Substitutions in a minibinder directed at a YgjP-like metallopeptidase domain

The starting design was an 83-residue minibinder modelled against a YgjP-like metallopeptidase domain-containing protein from Coriobacteriales. All structures and outcomes here were computed, so the rankings reflect predicted interfaces and not measured affinities.

Target sequence: MRVRADGTAHLSIPPRTSLAEARGFLEGHEAWLRTHVARRSQGTPDDGLVPLWGALVTLPAGTAPDELYRAELARALPAAVERAEEAVGARATAWQLRAMSTRWGSCTPRTGRIRVNVRLAAYPPTCLDYVLAHELTHLLEPSHNQRFHVLLARAYPNERAARALLRREARELAATGTSLPGNAAETRDL

Starting design: MENTVEIFRRGDRITIMIPIYRPEDRDIIRTYQVGDDIYIIIRFYRRGRDYYVEVYYYNRRRGEFRLIQRLRYEEGDAFMVVQ

Predicted starting complex, target first:
């Protein structure tokens, strides 16, 4: 497997391999991808642009994408957490900001600790709000049962729309018209 | 530039934004005054292969000193701790 300058993995696969099989192979090499992205922190995407809060922006020289996303998440998180805590009616005591490959967040209800994927900073801001509400709801109901879904829907009525955005690639969203013209990275209501 | 610890207070809520330092041979200890006689103390240390951050609340006037959080971390992590 070879990593390109834009941080994408280049996978050599047999002809006629299904997309699902190829994705499974990439997911099985998560640690390898993490290492190679970190080693290429000095490289930039081909056009120097990355998605940030649903818009394409220039990646600052010498900055890895995940470093930008961590800083941006750290900047946004205090206010976003306060909004989500008010909406859900629950409070966490510690928030861990981490680059994660298989999920957008997690909650350890026993400790009140919530983990948040820094790559949420690549998506429209509503996606962050949704993930915070989702993980905070686990402090009230640890399981994904009917009670969980009722609580989440009350706290964040737009949860299905945000979830749909998260199933798409952040760069695609930023490129195809979900971004705001000329206002990358600034806070705006969507 | 190097990220730094940021602490801000709104009413009784103290929010502590913690970038991660990687201690080698010695603990890294940072002390921050966040009010009259109120301090936040942050200790970064390594135990074997694992890295930890501990956050303490110290109220000198009331004689209170307590551990708020002890968190295990990896390279690239950051934390927001709320007291």
């Amino acid at each position: 497997m070879r990593v390109r300058a834009d941080g994408t993995a280049h996978l050599s696969i047999p002809p006629r391999t299904s997309l699902a099989e190829a994705r499974g192979f990439l997911e099985g090499h998560e640690a390898w991808l993490r290492t190679h992205v970190a080693r290429r922190s000095q490289g930039t995407p081909d056009d120097g642009l990355v998605p940030l809060w649903g818009a394409l922006v220039t990646l600052p020289a010498g900055t890895a994408p995940d470093e930008l996303y961590r800083a941006e998440l750290a900047r946004a998180l205090p206010a976003a957490v306060e909004r989500a805590e008010e909406a859900v009616g629950a409070r966490a005591t510690a928030w861990q900001l981490r680059a994660m490959s298989t999920r957008w967040g997690s909650c350890t209800p026993r400790t009140g600790r919530i983990r948040v994927n820094v790559r949420l900073a690549a998506y429209p801001p509503t996606c962050l709000d949704y993930v915070l509400a989702h993980e905070l709801t686990h402090l009230l109901e640890p399981s994904h049962n009917q009670r969980f879904h009722v609580l989440l829907a009350r706290a964040y009525p737009n949860e299905r729309a945000a979830r749909a955005l998260l199933r798409r690639e952040a760069r695609e969203l930023a490129a195809t018209g979900t971004s705001l013209p000329g206002n990358a990275a600034e806070t705006r209501d969507l | 530039m190097e990220n730094t610890v940021e602490i801000f207070r709104r009413g009784d809520r103290i929010t502590i934004m913690i970038p991660i330092y990687r201690p080698e041979d010695r603990d890294i200890i940072r002390t921050y005054q966040v009010g009259d006689d109120i301090y936040i103390i942050i200790r970064f240390y390594r135990r074997g292969r694992d890295y930890y951050v501990e956050v303490y609340y110290y109220n000198r006037r009331r004689g209170e000193f307590r551990l708020i959080q002890r968190l295990r971390y990896e390279e690239g992590d950051a934390f927001m701790v709320v007291q």

The binder's seventh strand paired with a target strand, with Ala78, Met80 and Val82 forming backbone hydrogen bonds to target Leu97, Trp95 and Thr93, respectively. The side chain of Met80 lay among target Leu77, Pro78, Val81 and Trp95, while binder Phe8 and Met17 rested on the helix carrying target Pro78. Salt bridges joined binder Arg10 and Arg13 to target Glu82, Arg13 also to target Glu85, and binder Glu74 and Asp77 to target Arg98. Each variant was made from, and compared with, the best design so far, called the incumbent.

1. With valine in place of Ile42, the variant ranked far lower. This fourth-strand residue had made no stable contact with the target, yet the variant could not be positioned reliably. The contacts did not explain this, although removing a methyl group may have disturbed the binder's own packing.

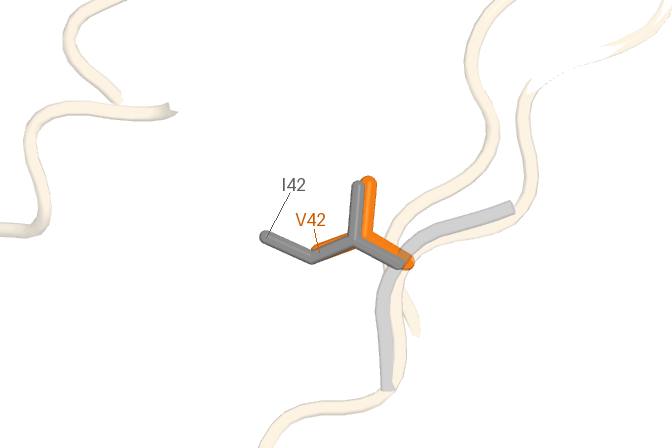
Valine in place of Ile42 is overlaid on the earlier pose, with the old side chain gray and the new one orange; target residues, blue in close-ups, are too distant to appear. Dashes in these pictures mark polar contacts in a single prediction; a bond that most other predictions lack is treated as absent in the text.

2. Valine in place of Ala78, combined with phenylalanine in place of Met80, made the modelled interaction much weaker. Both original residues had paired with the target strand, and no dependable arrangement remained. Added bulk may have crowded the pairing, but the two effects could not be separated here.

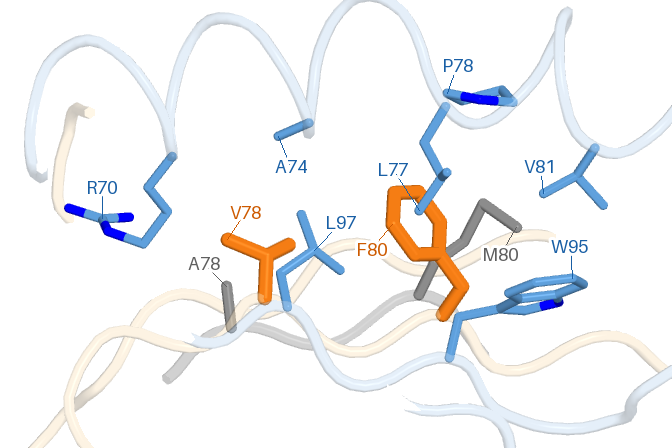
Phenylalanine in place of Met80 and valine in place of Ala78 are overlaid on the earlier pose, near target Leu77, Val81, Trp95 and Leu97.

3. A variant with leucine in place of Ala78 and glutamine in place of Phe79 ranked far lower. Ala78 had bonded to target Leu97 and Phe79 had lain against target Gln96, whereas the new complex was too uncertain to interpret. Crowding, loss of the aromatic ring, or both could have been responsible.

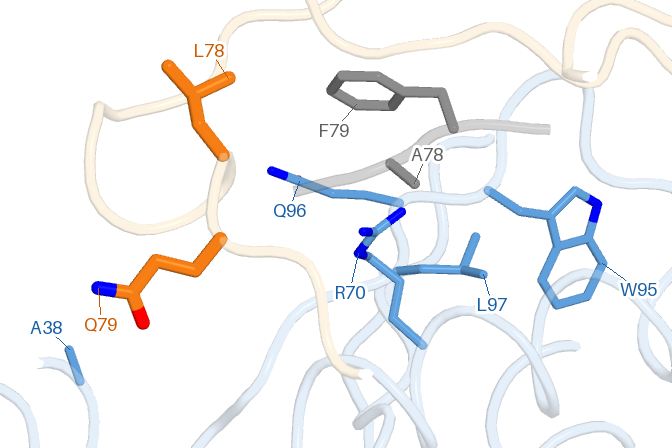
Leucine in place of Ala78 and glutamine in place of Phe79 are overlaid on the earlier pose, near target Arg70, Trp95, Gln96 and Leu97.

4. Glutamate in place of Gly76 was expected to give a much weaker binder. The glycine had only grazed target Arg70 and Leu97, and the variant had no reliable placement. This part of the seventh strand may have needed glycine's small size or backbone freedom.

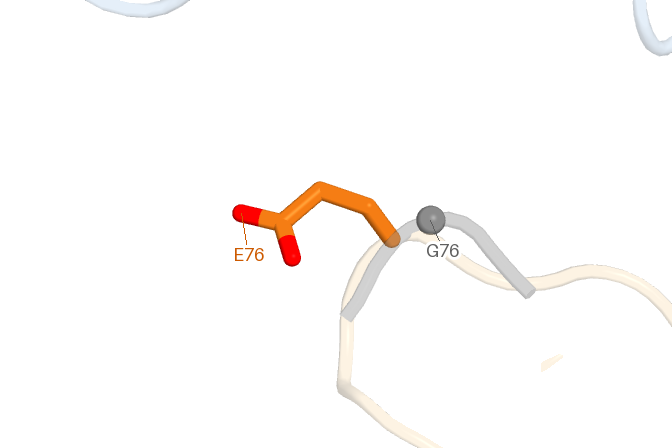
Glutamate in place of Gly76 is overlaid on the earlier pose, with no target residue in range.

5. With valine in place of Ile28, the variant ranked higher and became the incumbent. Neither residue at this third-strand site engaged the target consistently. Elsewhere, the backbones of binder Ile20 and Asp77 gained hydrogen bonds to target Arg70, and binder Ala78 settled against target Leu97, while binder Leu71 left target Ala94. The benefit was presumably indirect, perhaps through an adjustment of the fold.

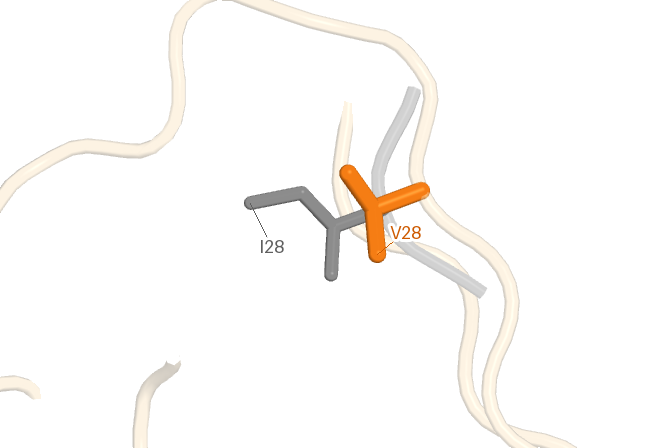
Valine in place of Ile28 is shown with the old binder overlaid on the new pose and no target residue nearby.

6. Leucine in place of Met17 left the ranking about the same and was not retained. The second-strand methionine had rested on target Ala74 and Pro78; leucine only brushed them, and the binder shifted. Close packing at this position therefore seemed dispensable.

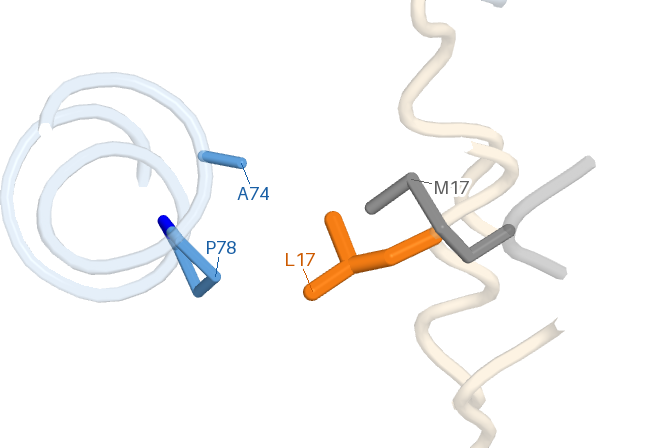
Leucine in place of Met17 is shown beside target Ala74 and Pro78.

7. Phenylalanine in place of Pro19 and arginine in place of Pro23 strengthened the modelled interaction, and both were carried forward. On the second strand, proline had scarcely reached target Arg70, whereas the aromatic ring lay against both target Arg70 and Ala74. Loop position 23 had no lasting target contact before or after. Binder Tyr21 gained a hydrogen bond to target Arg70, and binder Met17 lost contact with target Pro78. The ring's broader surface plausibly helped, but neither substitution was tested alone.

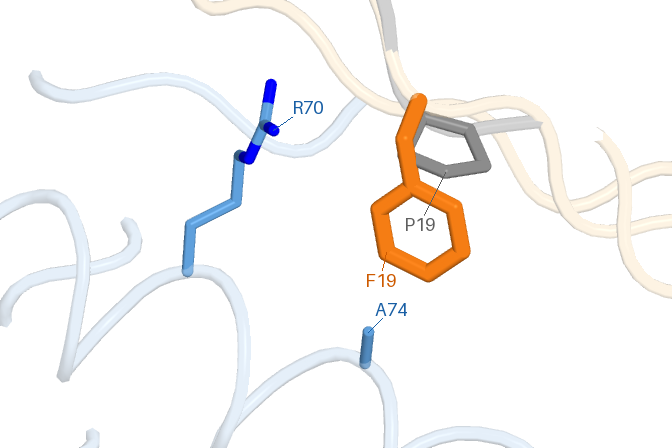
Phenylalanine in place of Pro19 is shown with target Arg70 and Ala74.

8. Phenylalanine in place of Met80, now on its own, ranked lower. It kept the backbone bond to target Trp95 and the same nonpolar neighbours. Binder Met17 regained target Pro78 and binder Gln69 bonded to the backbone of target Thr93, but binder Arg13 no longer lay against target Glu82. These exchanges gave no clear explanation; flexible methionine may have fitted the patch better than a rigid ring.

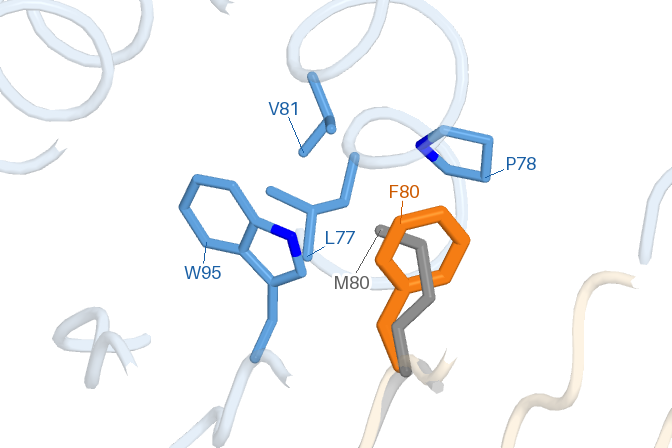
Phenylalanine in place of Met80 is shown among target Leu77, Pro78, Val81 and Trp95, with the old binder overlaid on the new pose.

9. With glycine in place of Ala78, the modelled interaction became far weaker. Alanine had touched target Arg70 and Leu97 while pairing with the latter's backbone, and without it the binder could not be placed with confidence. Its methyl group probably supplied packing and helped keep the strand ordered.

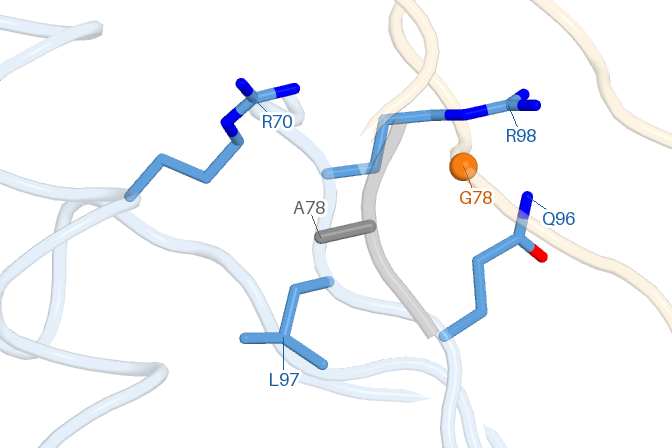
Glycine in place of Ala78 is overlaid on the earlier pose, near target Arg70, Gln96, Leu97 and Arg98.

10. Tyrosine in place of Arg10 together with phenylalanine in place of Ala78 ranked far lower. The first-strand salt bridge to target Glu82 disappeared, and tyrosine found no steady partner. Phe78 kept the strand pairing and reached target Ala74 and Leu77, but left target Arg70, which also lost its hydrogen bond to binder Tyr21. Either the missing charge or the added bulk could have outweighed the new packing.

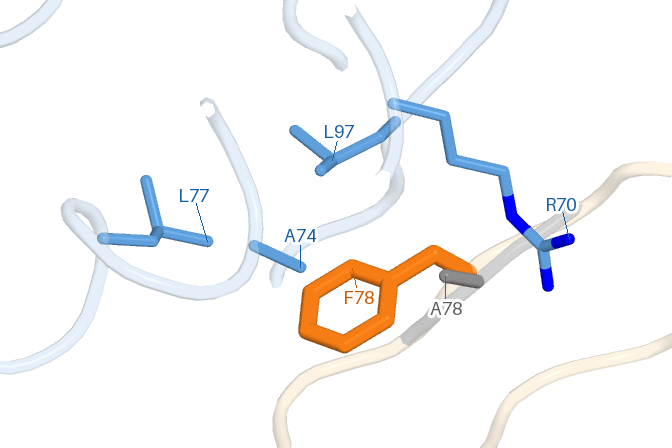
Phenylalanine in place of Ala78 is shown with target Arg70, Ala74, Leu77 and Leu97, the old binder overlaid on the new pose.

11. The variant with isoleucine in place of Glu74 was expected to be a far weaker binder. This loop residue exchanged its salt bridge with target Arg98 for simple packing. The binder moved, gaining contacts with target Gln96 and Thr93, while its Phe19, Ile20 and Tyr21 lost interactions with target Arg70. The charge pair appeared to help set the orientation of the whole binder.

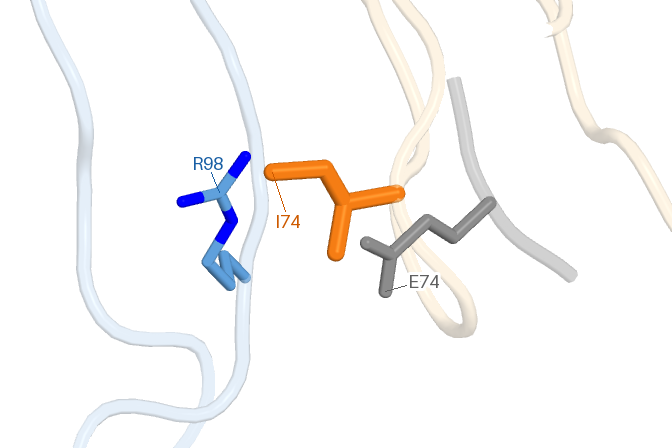
Isoleucine in place of Glu74 is shown beside target Arg98, with the old binder overlaid on the new pose.

12. Glutamate in place of Ile20 greatly weakened the modelled interaction. The second-strand backbone bond to target Arg70 gave way to a glancing contact, and no salt bridge formed despite the opposite charges. As the binder shifted, its Phe19 came off target Arg70 and its Ala78 lost packing against target Leu97. The nonpolar isoleucine may have held its strand in position.

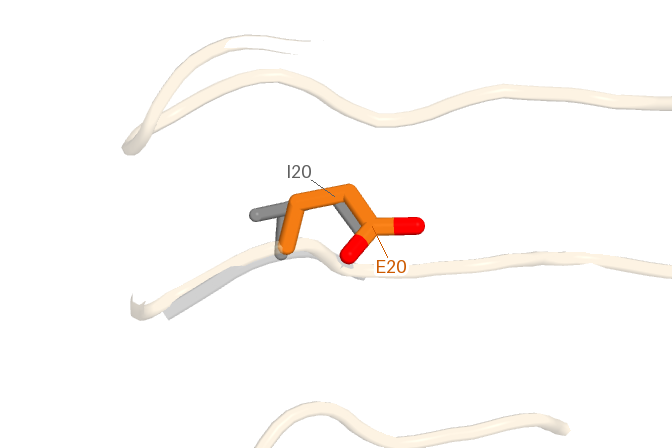
Glutamate in place of Ile20 is shown with the old binder overlaid on the new pose and no target residue in range.

13. With valine in place of Glu74, the variant ranked far lower. Like isoleucine, valine lay against target Arg98 without pairing with its charge, and the displaced binder lost the same interactions with target Arg70. The agreement suggested a need for the carboxylate, although both replacements were also beta-branched and might have strained the loop.

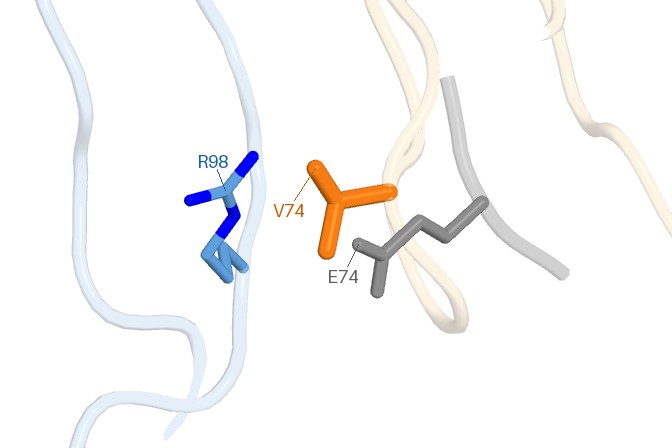
Valine in place of Glu74 is shown next to target Arg98, with the old binder overlaid on the new pose.

14. Glutamine in place of Asp77 was expected to give a weaker binder. This seventh-strand position kept its hydrogen bonds to target Arg70 and Gln96 but lost its salt bridge to target Arg98. A neutral amide apparently could not make up for the negative charge.

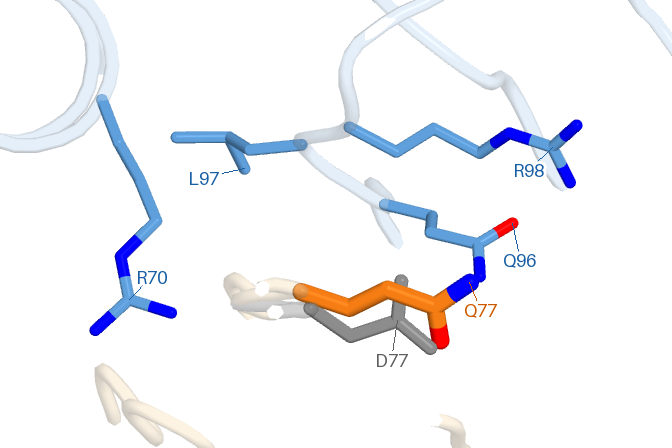
Glutamine in place of Asp77 is shown with target Arg70, Gln96, Leu97 and Arg98, the old binder overlaid on the new pose.

15. Asparagine in place of Tyr21 ranked higher, and this variant became the incumbent. The smaller loop residue still hydrogen-bonded to target Arg70 but no longer lay against it, and binder Gln69 gained a bond to the backbone of target Thr93. A compact polar group may have met the arginine with less crowding.

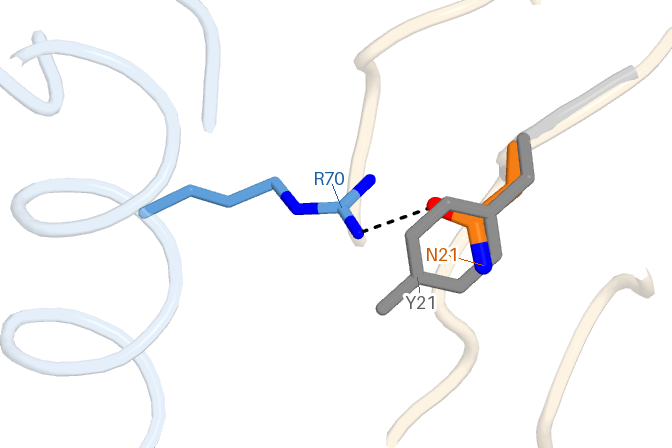
Asparagine in place of Tyr21 is shown beside target Arg70.

16. With tyrosine in place of Asn21 and leucine in place of Phe79, the modelled interaction became weaker. Tyrosine again rested on target Arg70, and leucine took over the contact with target Gln96. Further contacts appeared with target Pro78, Ala94 and Gln96, so a longer set of contacts did not ensure a higher rank. The preceding variant suggested that restoring tyrosine contributed to the decline, leaving leucine's effect uncertain.

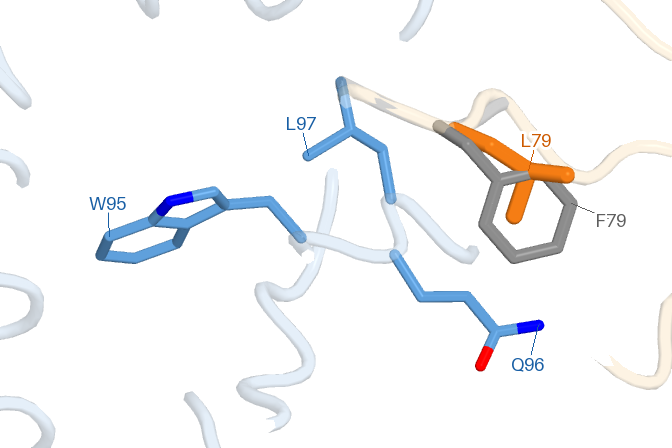
Leucine in place of Phe79 is shown with target Trp95, Gln96 and Leu97.

17. Glutamate in place of Thr4 and alanine in place of Glu75 left the modelled interaction essentially unchanged, and the incumbent stood. Neither the first-strand site nor the loop site engaged the target consistently, before or after, which probably accounted for their tolerance.

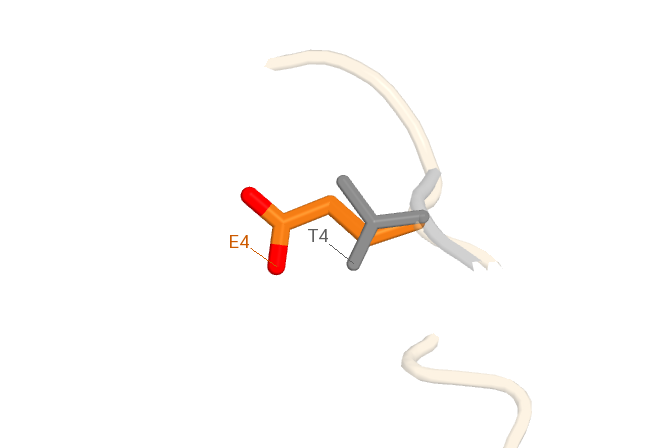
Glutamate in place of Thr4 is shown with no target residue close enough to draw.

The best design was variant 15, which ranked far higher than the start and had a confidently predicted interface. It carried phenylalanine in place of Pro19, asparagine in place of Tyr21, arginine in place of Pro23 and valine in place of Ile28.

Final design: MENTVEIFRRGDRITIMIFINRREDRDVIRTYQVGDDIYIIIRFYRRGRDYYVEVYYYNRRRGEFRLIQRLRYEEGDAFMVVQ

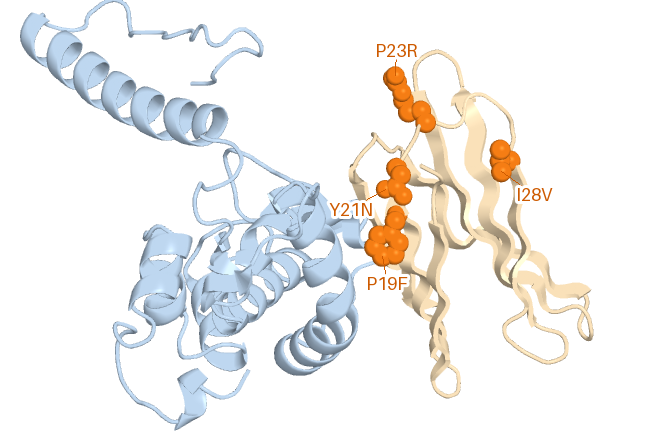
The final complex is shown with the target pale blue, the binder pale orange and the side chains that differ from the start as orange spheres.

Overall, the predictions favored a binder strand paired with target Trp95 and Leu97, with alanine at binder position 78 and methionine at 80 reaching the nonpolar patch between the target's helix and strand. They favored acidic side chains at binder positions 74 and 77, facing target Arg98. Around target Arg70, the preferred arrangement combined binder Phe19, introduced only alongside Arg23, with a small polar Asn21 and backbone bonds from binder Ile20, Gly76 and Asp77. Binder Arg10 against target Glu82 and binder Phe79 against target Gln96 persisted, although neither was tested separately.

The predictions disfavored removing either acidic partner of target Arg98, placing glutamate at binder position 20 or 76, and using phenylalanine at 80 or glycine at 78. Larger residues at 78 also fared poorly, though always in company with another substitution. Positions without target contacts could not be assumed to be neutral, since valine was favored over isoleucine at binder position 28 and strongly disfavored at 42.